# Mutating a nanobody against an HPt domain-containing protein

The target was an HPt domain-containing protein from Prolixibacteraceae.

Target sequence: MDNTFQHIDPSQIETLAGGDKEFIKEMAEIFLEQIEEFVTNMGSFLQEKNWEKLAREAHTAKSSAMTFGMDDTGNLLKKIQLECEANNLDDVPGMVEDAISQLQAASPEVQELL

Starting nanobody, numbered sequentially along its chain: DVQLVESGGGLVQAGGSLRLSCAASGFTFDNYYDYWGRQAPGKGREWVSGIIELFGAKAYASSVKGRFTISRDNAKNTLYLQMNNLKPEDTALYYCARQDLGTPDRDTYWGQGTQVTVSS

Here is the predicted structure of the unmutated complex.
């Protein structure tokens, strides 16, 4: 790797399948689609104040992000989930905006795995 | 305690079929990468096929694509590998594994394996 990755860690994916590039490409294609869905859905659930759905979406996004080695983003998504579940909502909008930004910044890096 | 138990291995003639099962129990995390690997005598481990529920993704090693099919029955907590048109080079210990995708630790849990022997 040439140190272009600021958000993902490709070594996490490579360990999963023993470096099988075809599997990595398939996962990357799906993750790119999921990023668009996570961004859209979290934005919508925040606007609707649907904290239950936002927590569930953040939980799913965390798992996907961590698969690609996005640990800081994953920790933020976990915090969004827990704060929604505990009804501690003051910081949730700012955290969702940050998580969306981090997910979107990862997309060009994920594309390099294709 | 978490457990993965393989079954369905055996001796089969070339061209035949087997279905492997991997029964999972005791797992509490909900985002998994499930896969089959194999290890032939005197060789390193080879990834065969994987499935990620959250991604809806299935993948196959080129050596088995078109012949093997991975699937999962969530009601039975069981992972399957349908192996068709078996060849002597498919002879190996087949094992299933489950990796936690929801933590940075990427903890991986292994079964003990089930032997597949393909005679010519």
């Amino acid at each position: 790797m040439d140190n272009t990755f600021q958000h993902i860690d490709p070594s996490q994916i490579e360990t999963l399948a023993g470096g099988d590039k075809e599997f990595i490409k398939e996962m990357a294609e799906i993750f790119l689609e999921q990023i668009e869905e996570f961004v859209t859905n979290m934005g919508s659930f925040l606007q609707e104040k649907n904290w239950e759905k936002l927590a569930r979406e953040a939980h799913t996004a965390k798992s996907s992000a961590m698969t690609f080695g996005m640990d800081d983003t994953g920790n933020l998504l976990k915090k969004i989930q827990l704060e929604c579940e505990a009804n501690n909502l003051d910081d949730v909008p700012g955290m969702v905006e940050d998580a969306i930004s981090q997910l979107q910044a990862a997309s060009p890096e994920v594309q390099e795995l294709l | 305690d978490v457990q993965l138990v393989e079954s369905g291995g055996g001796l089969v003639q070339a061209g035949g079929s087997l279905r492997l099962s991997c029964a999972a129990s005791g797992f509490t995390f909900d985002n998994y990468y499930d896969y089959w690997g194999r290890q032939a005598p005197g060789k390193g481990r080879e990834w065969v096929s994987g499935i990620i529920e959250l991604f809806g993704a299935k993948a196959y090693a080129s050596s088995v694509k078109g012949r093997f099919t991975i699937s999962r029955d969530n009601a039975k907590n069981t992972l399957y590998l349908q192996m068709n048109n078996l060849k002597p080079e498919d002879t190996a210990l087949y094992y299933c594994a489950r990796q936690d995708l929801g933590t940075p630790d990427r903890d991986t849990y292994w079964g003990q394996g089930t032997q597949v022997t393909v005679s010519s």

All structures and binding outcomes here were computed, not measured.

## Mutant 1: N31L and A59M

In the starting nanobody, the first baseline, CDR1's Asn31 rested against target Ser63 and CDR2's Ala59 against target Phe23. The model suggested that N31L with A59M lowered affinity. No reliable binding pose emerged, so neither larger side chain could be singled out.

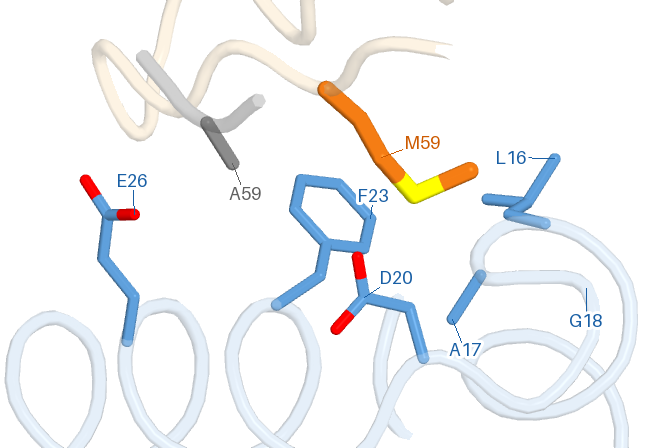
A59M near target Ala17, Asp20 and Phe23, with the old side chain gray, the new one orange and target residues blue. Throughout, dashed lines are the polar contacts of just the one model drawn; only those that persist from model to model count as bonds in the text.

## Mutant 2: L101N and R106I

In CDR3, Leu101 touched target Leu16 and Thr67, while Arg106 hydrogen-bonded to target Gln12. Once L101N and R106I were made, the predicted interaction was undermined. The pose was uncertain, but either change could have hurt: asparagine is less hydrophobic than leucine, and isoleucine's side chain cannot hydrogen-bond.

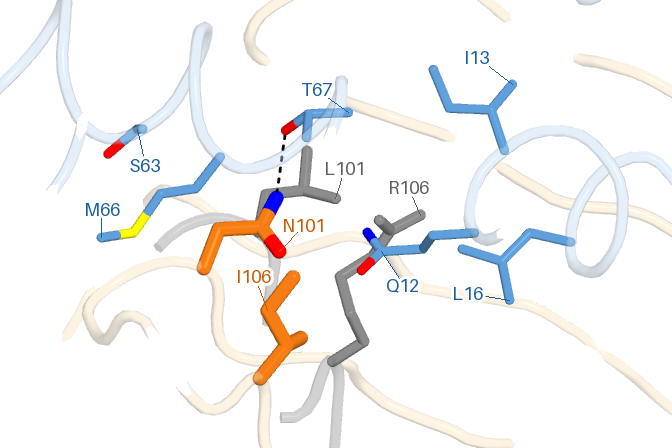
L101N and R106I near target Gln12, Leu16 and Thr67.

## Mutant 3: Y33F

CDR1's Tyr33 leaned on target Leu16. In the Y33F mutant, predicted recognition was about equal to that of the baseline, which was kept. Phenylalanine still met Leu16, suggesting that the ring sufficed here without its hydroxyl.

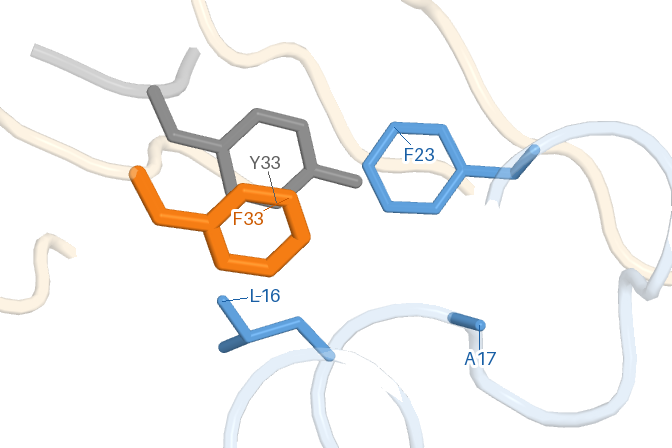
Y33F beside target Leu16, Ala17 and Phe23.

## Mutant 4: Y33V and P104K

Binder Tyr33 contacted target Leu16, and CDR3's Pro104 lay against target Met66 and Asp71. Due to Y33V and P104K, the modelled interaction was undermined. No dependable pose was found. Valine may have been too short to replace the ring, though the lysine could also have been responsible.

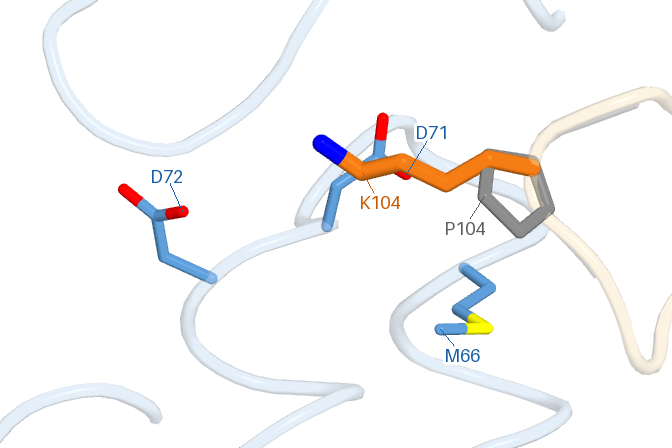
P104K laid onto the baseline's pose, near target Met66, Asp71 and Asp72.

## Mutant 5: F55E

CDR2's Phe55 nestled among Ile30, Phe31, Ser64, Thr67 and Phe68 on the target's helices. The prediction was that F55E weakened binding. The mutant could not be placed with confidence, plausibly because burying a charge in this largely hydrophobic pocket is costly.

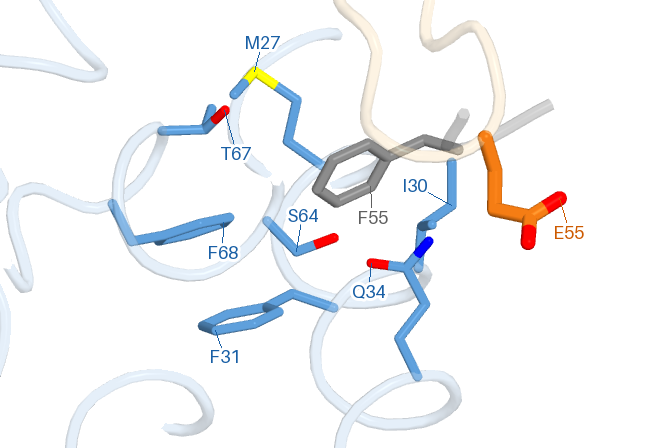
F55E among target Ile30, Phe31, Thr67 and Phe68.

## Mutant 6: N31S

Binder Asn31 sat against target Ser63. The model suggested that N31S left affinity about where it was, and the baseline stayed. Serine hydrogen-bonded to Ser63, so one small polar side chain apparently could stand in for another.

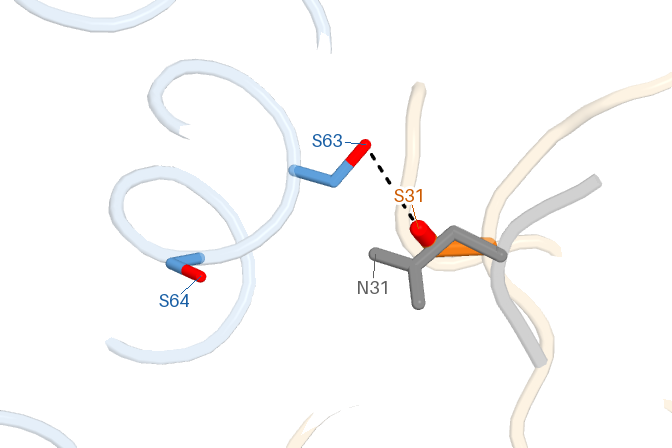
N31S beside target Ser63 and Ser64.

## Mutant 7: D30S and R106K

CDR1's Asp30 hydrogen-bonded to target His59, and binder Arg106 to target Gln12. Once D30S and R106K were made, the predicted interaction was roughly preserved, and neither was adopted. Serine had no steady contact and lysine only grazed Gln12. A new hydrogen bond from binder Asn31 to target Thr67 may have compensated, or the lost bonds may have been worth little.

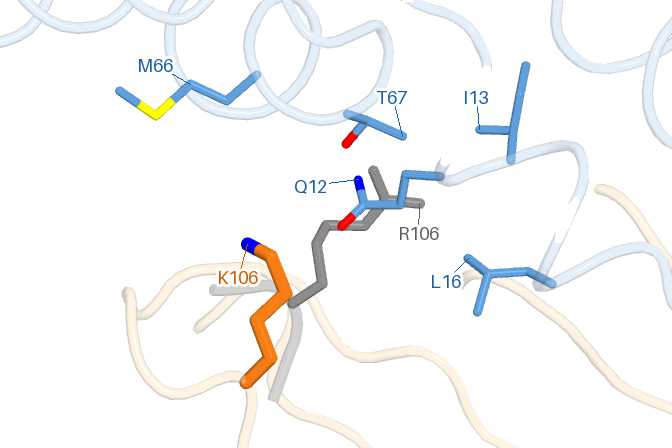
R106K near target Gln12, Ile13 and Met66.

## Mutant 8: I52F and F55T

In CDR2, Ile52 touched target Phe23 and Met27, while Phe55 filled its pocket. With I52F and F55T, predicted recognition was far poorer than in the baseline. There was no trustworthy pose, but a ring added at position 52 evidently did not make up for one removed at 55.

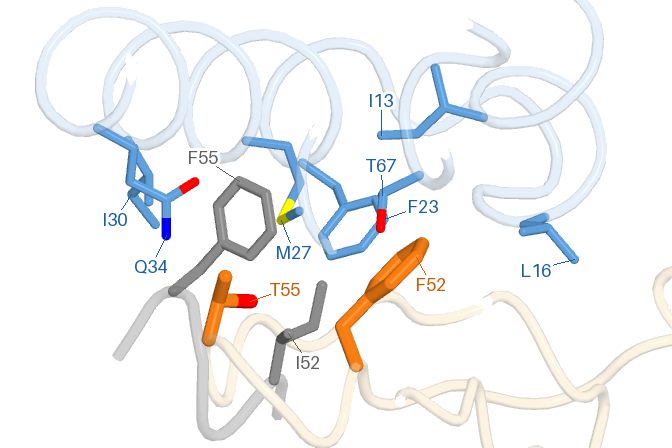
I52F and F55T near target Phe23, Met27, Ile30 and Thr67.

## Mutant 9: F55I

Binder Phe55 had aromatic neighbours in target Phe31 and Phe68. Due to F55I, the computed interaction was severely undermined, and the pose became uncertain. Hydrophobicity alone seemed insufficient: the pocket probably needed the reach and flat face of a ring.

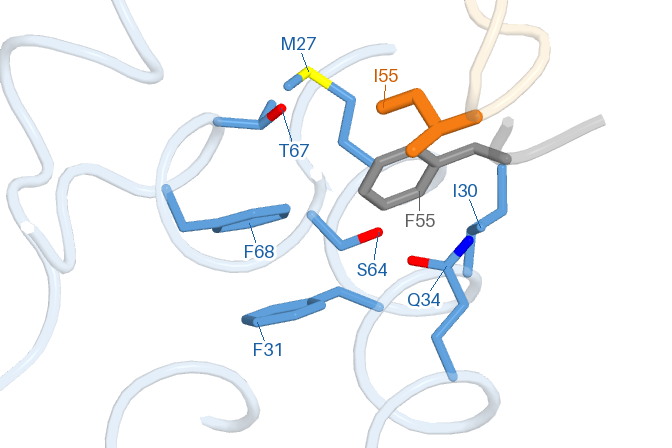
F55I among target Ile30, Phe31 and Phe68.

## Mutant 10: K58T and P104A

CDR2's Lys58 had no steady partner, while binder Pro104 met target Met66 and Asp71. The prediction was that K58T with P104A strengthened binding, and both entered the baseline. Threonine brushed target Phe23 and Glu26, and alanine only skimmed Met66 and Asp71. These faint contacts did not explain the gain or show which mutation supplied it.

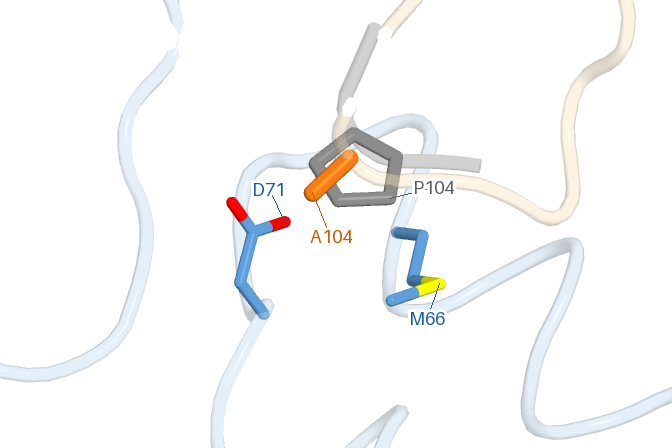
P104A beside target Met66 and Asp71.

## Mutant 11: G50A

CDR2's Gly50 made no lasting contact with the target. The model suggested that G50A raised affinity, and it joined the baseline. The new methyl group lightly touched target Leu16, and the backbone of binder Tyr60 gained a hydrogen bond to target Asp20. That bond had also appeared with Y33F, without benefit, so filling a small gap or steadying the backbone seemed a likelier reason.

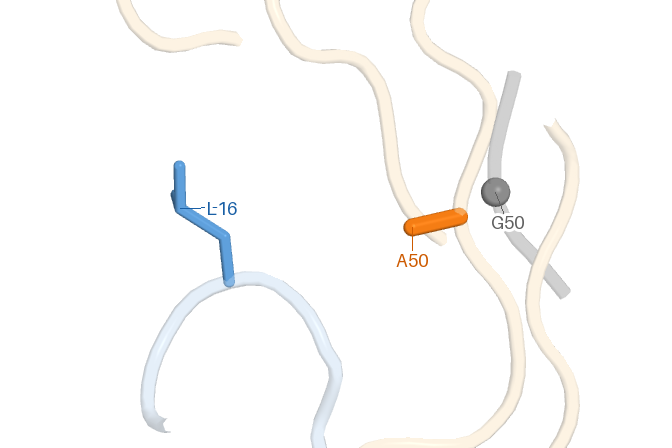
G50A beside target Leu16.

## Mutant 12: G56Y and L101W

CDR2's Gly56 lacked a steady contact, and binder Leu101 now rested on target Thr67. Once G56Y and L101W were made, the predicted interaction was greatly weakened. Tyrosine reached target Ile30, and tryptophan spread over target Gln12, Leu16 and Thr67. However, binder Tyr33 and Tyr60 lost their hydrogen bonds to target Leu16 and Asp20. The bulky rings may have bought their contacts by disturbing the fit elsewhere.

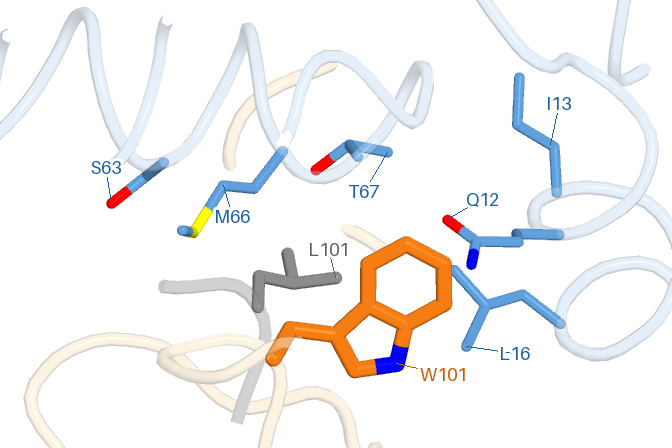
L101W near target Gln12, Leu16 and Thr67.

## Mutant 13: I52F and A104H

Binder Ile52 lay against target Phe23 and Met27, while binder Ala104 grazed target Met66 and Asp71. With I52F and A104H, modelled recognition was far poorer than in the baseline. Phenylalanine kept only Met27, histidine found no steady partner, and binder Asn31 lost its hydrogen bond to target Ser63. The ring may have fitted badly, although I52F was never tested alone.

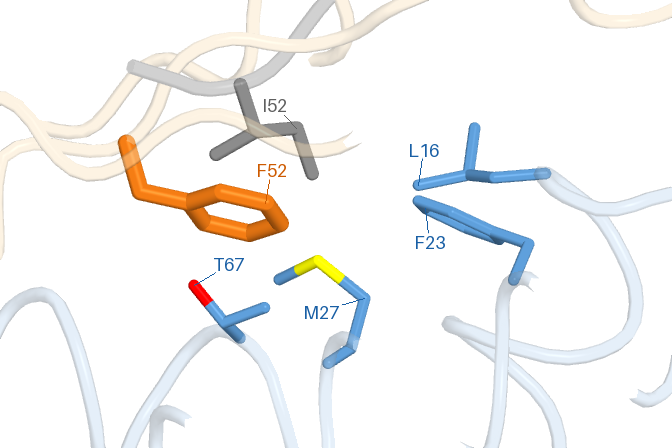
I52F near target Leu16, Phe23 and Met27.

## Mutant 14: F55T

In this baseline, binder Phe55 touched target Met27 and Gln34 as well as its original neighbours. Due to F55T alone, the predicted interaction was severely undermined, leaving no reliable pose. Like glutamate and isoleucine, threonine probably could not fill the space occupied by the ring.

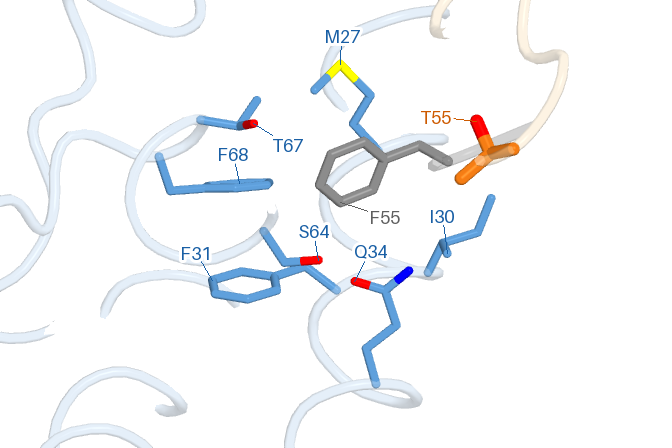
F55T laid onto the baseline's pose, among target Met27, Ile30, Phe31 and Phe68.

## Mutant 15: L54A

CDR2's Leu54 covered target Ser63 and Ser64, and its backbone hydrogen-bonded to target Gln34. The prediction was that L54A weakened binding sharply. Alanine kept the backbone bond and the Ser63 contact but lost Ser64. Binder Asp30 traded its bond to target His59 for a salt bridge with target Lys62, and binder Asn31 let go of Ser63. Leucine's bulk may therefore have helped seat neighbouring CDR1.

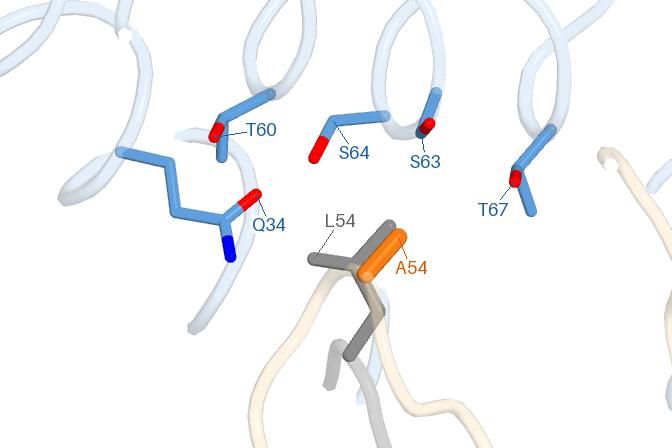
L54A near target Gln34, Ser63 and Ser64.

## Mutant 16: G102R

CDR3's Gly102 skimmed target Lys62, Ser63 and Met66. The model suggested that G102R left affinity far lower. Arginine merely brushed Lys62, while binder Leu101 lost target Thr67, and binder Asn31 and Arg106 lost hydrogen bonds. A long, positive side chain beside a lysine may have both crowded the loop and been repelled.

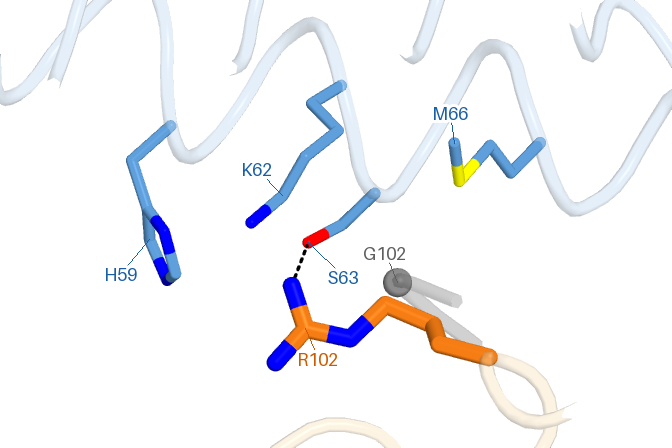
G102R near target Lys62, Ser63 and Met66.

## Mutant 17: A59G

Binder Ala59 pressed against target Asp20 and Phe23. Once A59G was made, the predicted interaction was greatly strengthened, and this mutant became the baseline. Glycine hardly touched either residue, and binder Ile52 lost target Met27. However, binder Trp47 and Ala50 now met Phe23, and the backbone of binder Thr58 hydrogen-bonded to target Glu26. Removing a methyl group probably let the surrounding surface settle closer.

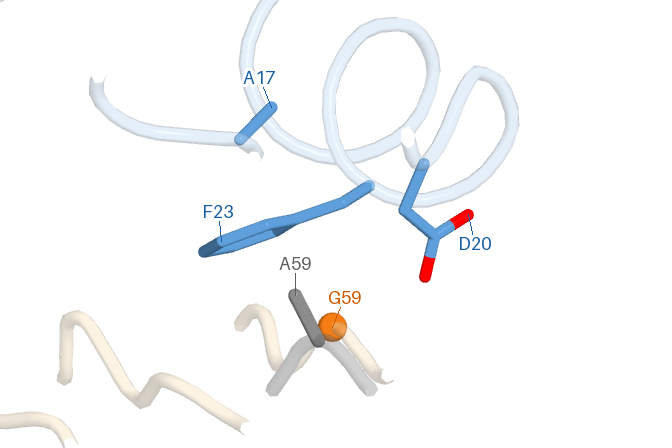
A59G beside target Ala17, Asp20 and Phe23.

## Mutant 18: A57I and T58H

In CDR2, Ala57 touched target Phe23 and Glu26, and Thr58 bonded to that glutamate through its backbone. With A57I and T58H, predicted recognition was far poorer than in the baseline. Isoleucine additionally reached target Met27 and Ile30, but histidine only grazed Phe23 and Glu26. The backbone bonds to target Glu26 and Gln34 disappeared, and binder Ala50 parted from Phe23, suggesting that added bulk spoiled a close fit.

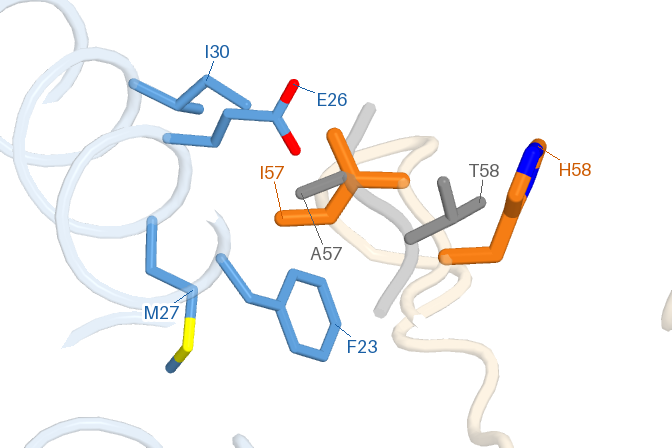
A57I and T58H near target Phe23, Glu26, Met27 and Ile30.

## Mutant 19: Y33L and T58L

Binder Tyr33 touched target Leu16 and hydrogen-bonded to its backbone, while binder Thr58 held its backbone bond to target Glu26. Due to Y33L and T58L, the modelled interaction was severely undermined. The leucines still touched Leu16 and, faintly, Glu26, but both bonds were gone. The pose shifted, with binder Trp47 leaving target Ala17 and Gly18 for Glu22. Either original residue may have helped keep the nanobody aligned.

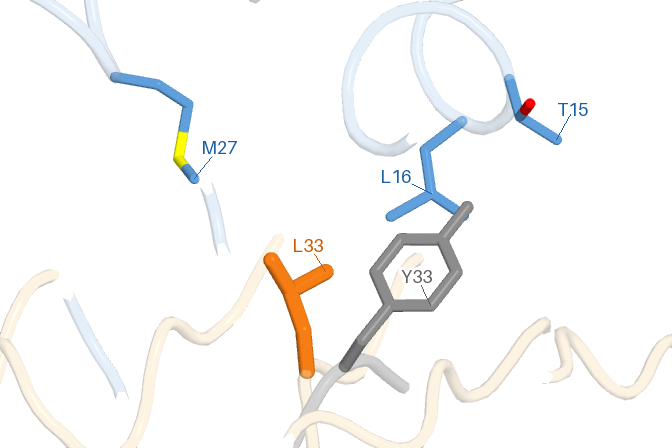
Y33L near target Thr15, Leu16 and Met27.

## The final design and what the target wants

The best design was mutant 17, carrying G50A, K58T, A59G and P104A. It had a confidently modelled interface and was predicted to bind far better than the starting nanobody.

Final sequence: DVQLVESGGGLVQAGGSLRLSCAASGFTFDNYYDYWGRQAPGKGREWVSAIIELFGATGYASSVKGRFTISRDNAKNTLYLQMNNLKPEDTALYYCARQDLGTADRDTYWGQGTQVTVSS

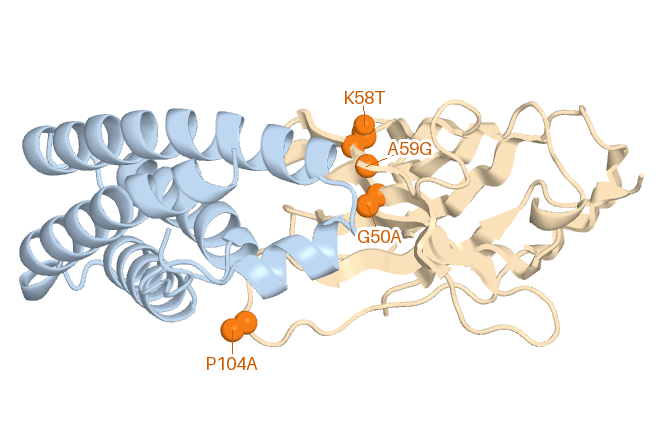
The final complex, with the target pale blue, the binder pale orange and side chains that differ from the start as orange spheres.

The predictions favored an interface anchored by CDR2: an aromatic Phe55 in the pocket lined by target Ile30, Phe31 and Phe68, and a full-sized Leu54 over target Ser63 and Ser64. Around target Phe23 and Glu26, they favored keeping binder Ile52 alongside the compact Ala50, Ala57, Thr58 and especially Gly59. These appeared to let the backbone and framework Trp47 approach closely.

Elsewhere on the binder, the predictions supported an aromatic ring at 33 against target Leu16, a small polar residue at 31 near target Ser63, and keeping Leu101 and Gly102. Alanine at 104 was favored in combination with Thr58, while positions 30 and 106 tolerated a paired change to other polar residues.

The predictions argued against shrinking binder position 54, removing the ring at 55 or placing arginine at 102. Mutants that added bulk at 52 or across 56 to 59 also fared poorly, though each carried two mutations. Overall, the modelled target preferred a close fit to extra contacts from larger side chains.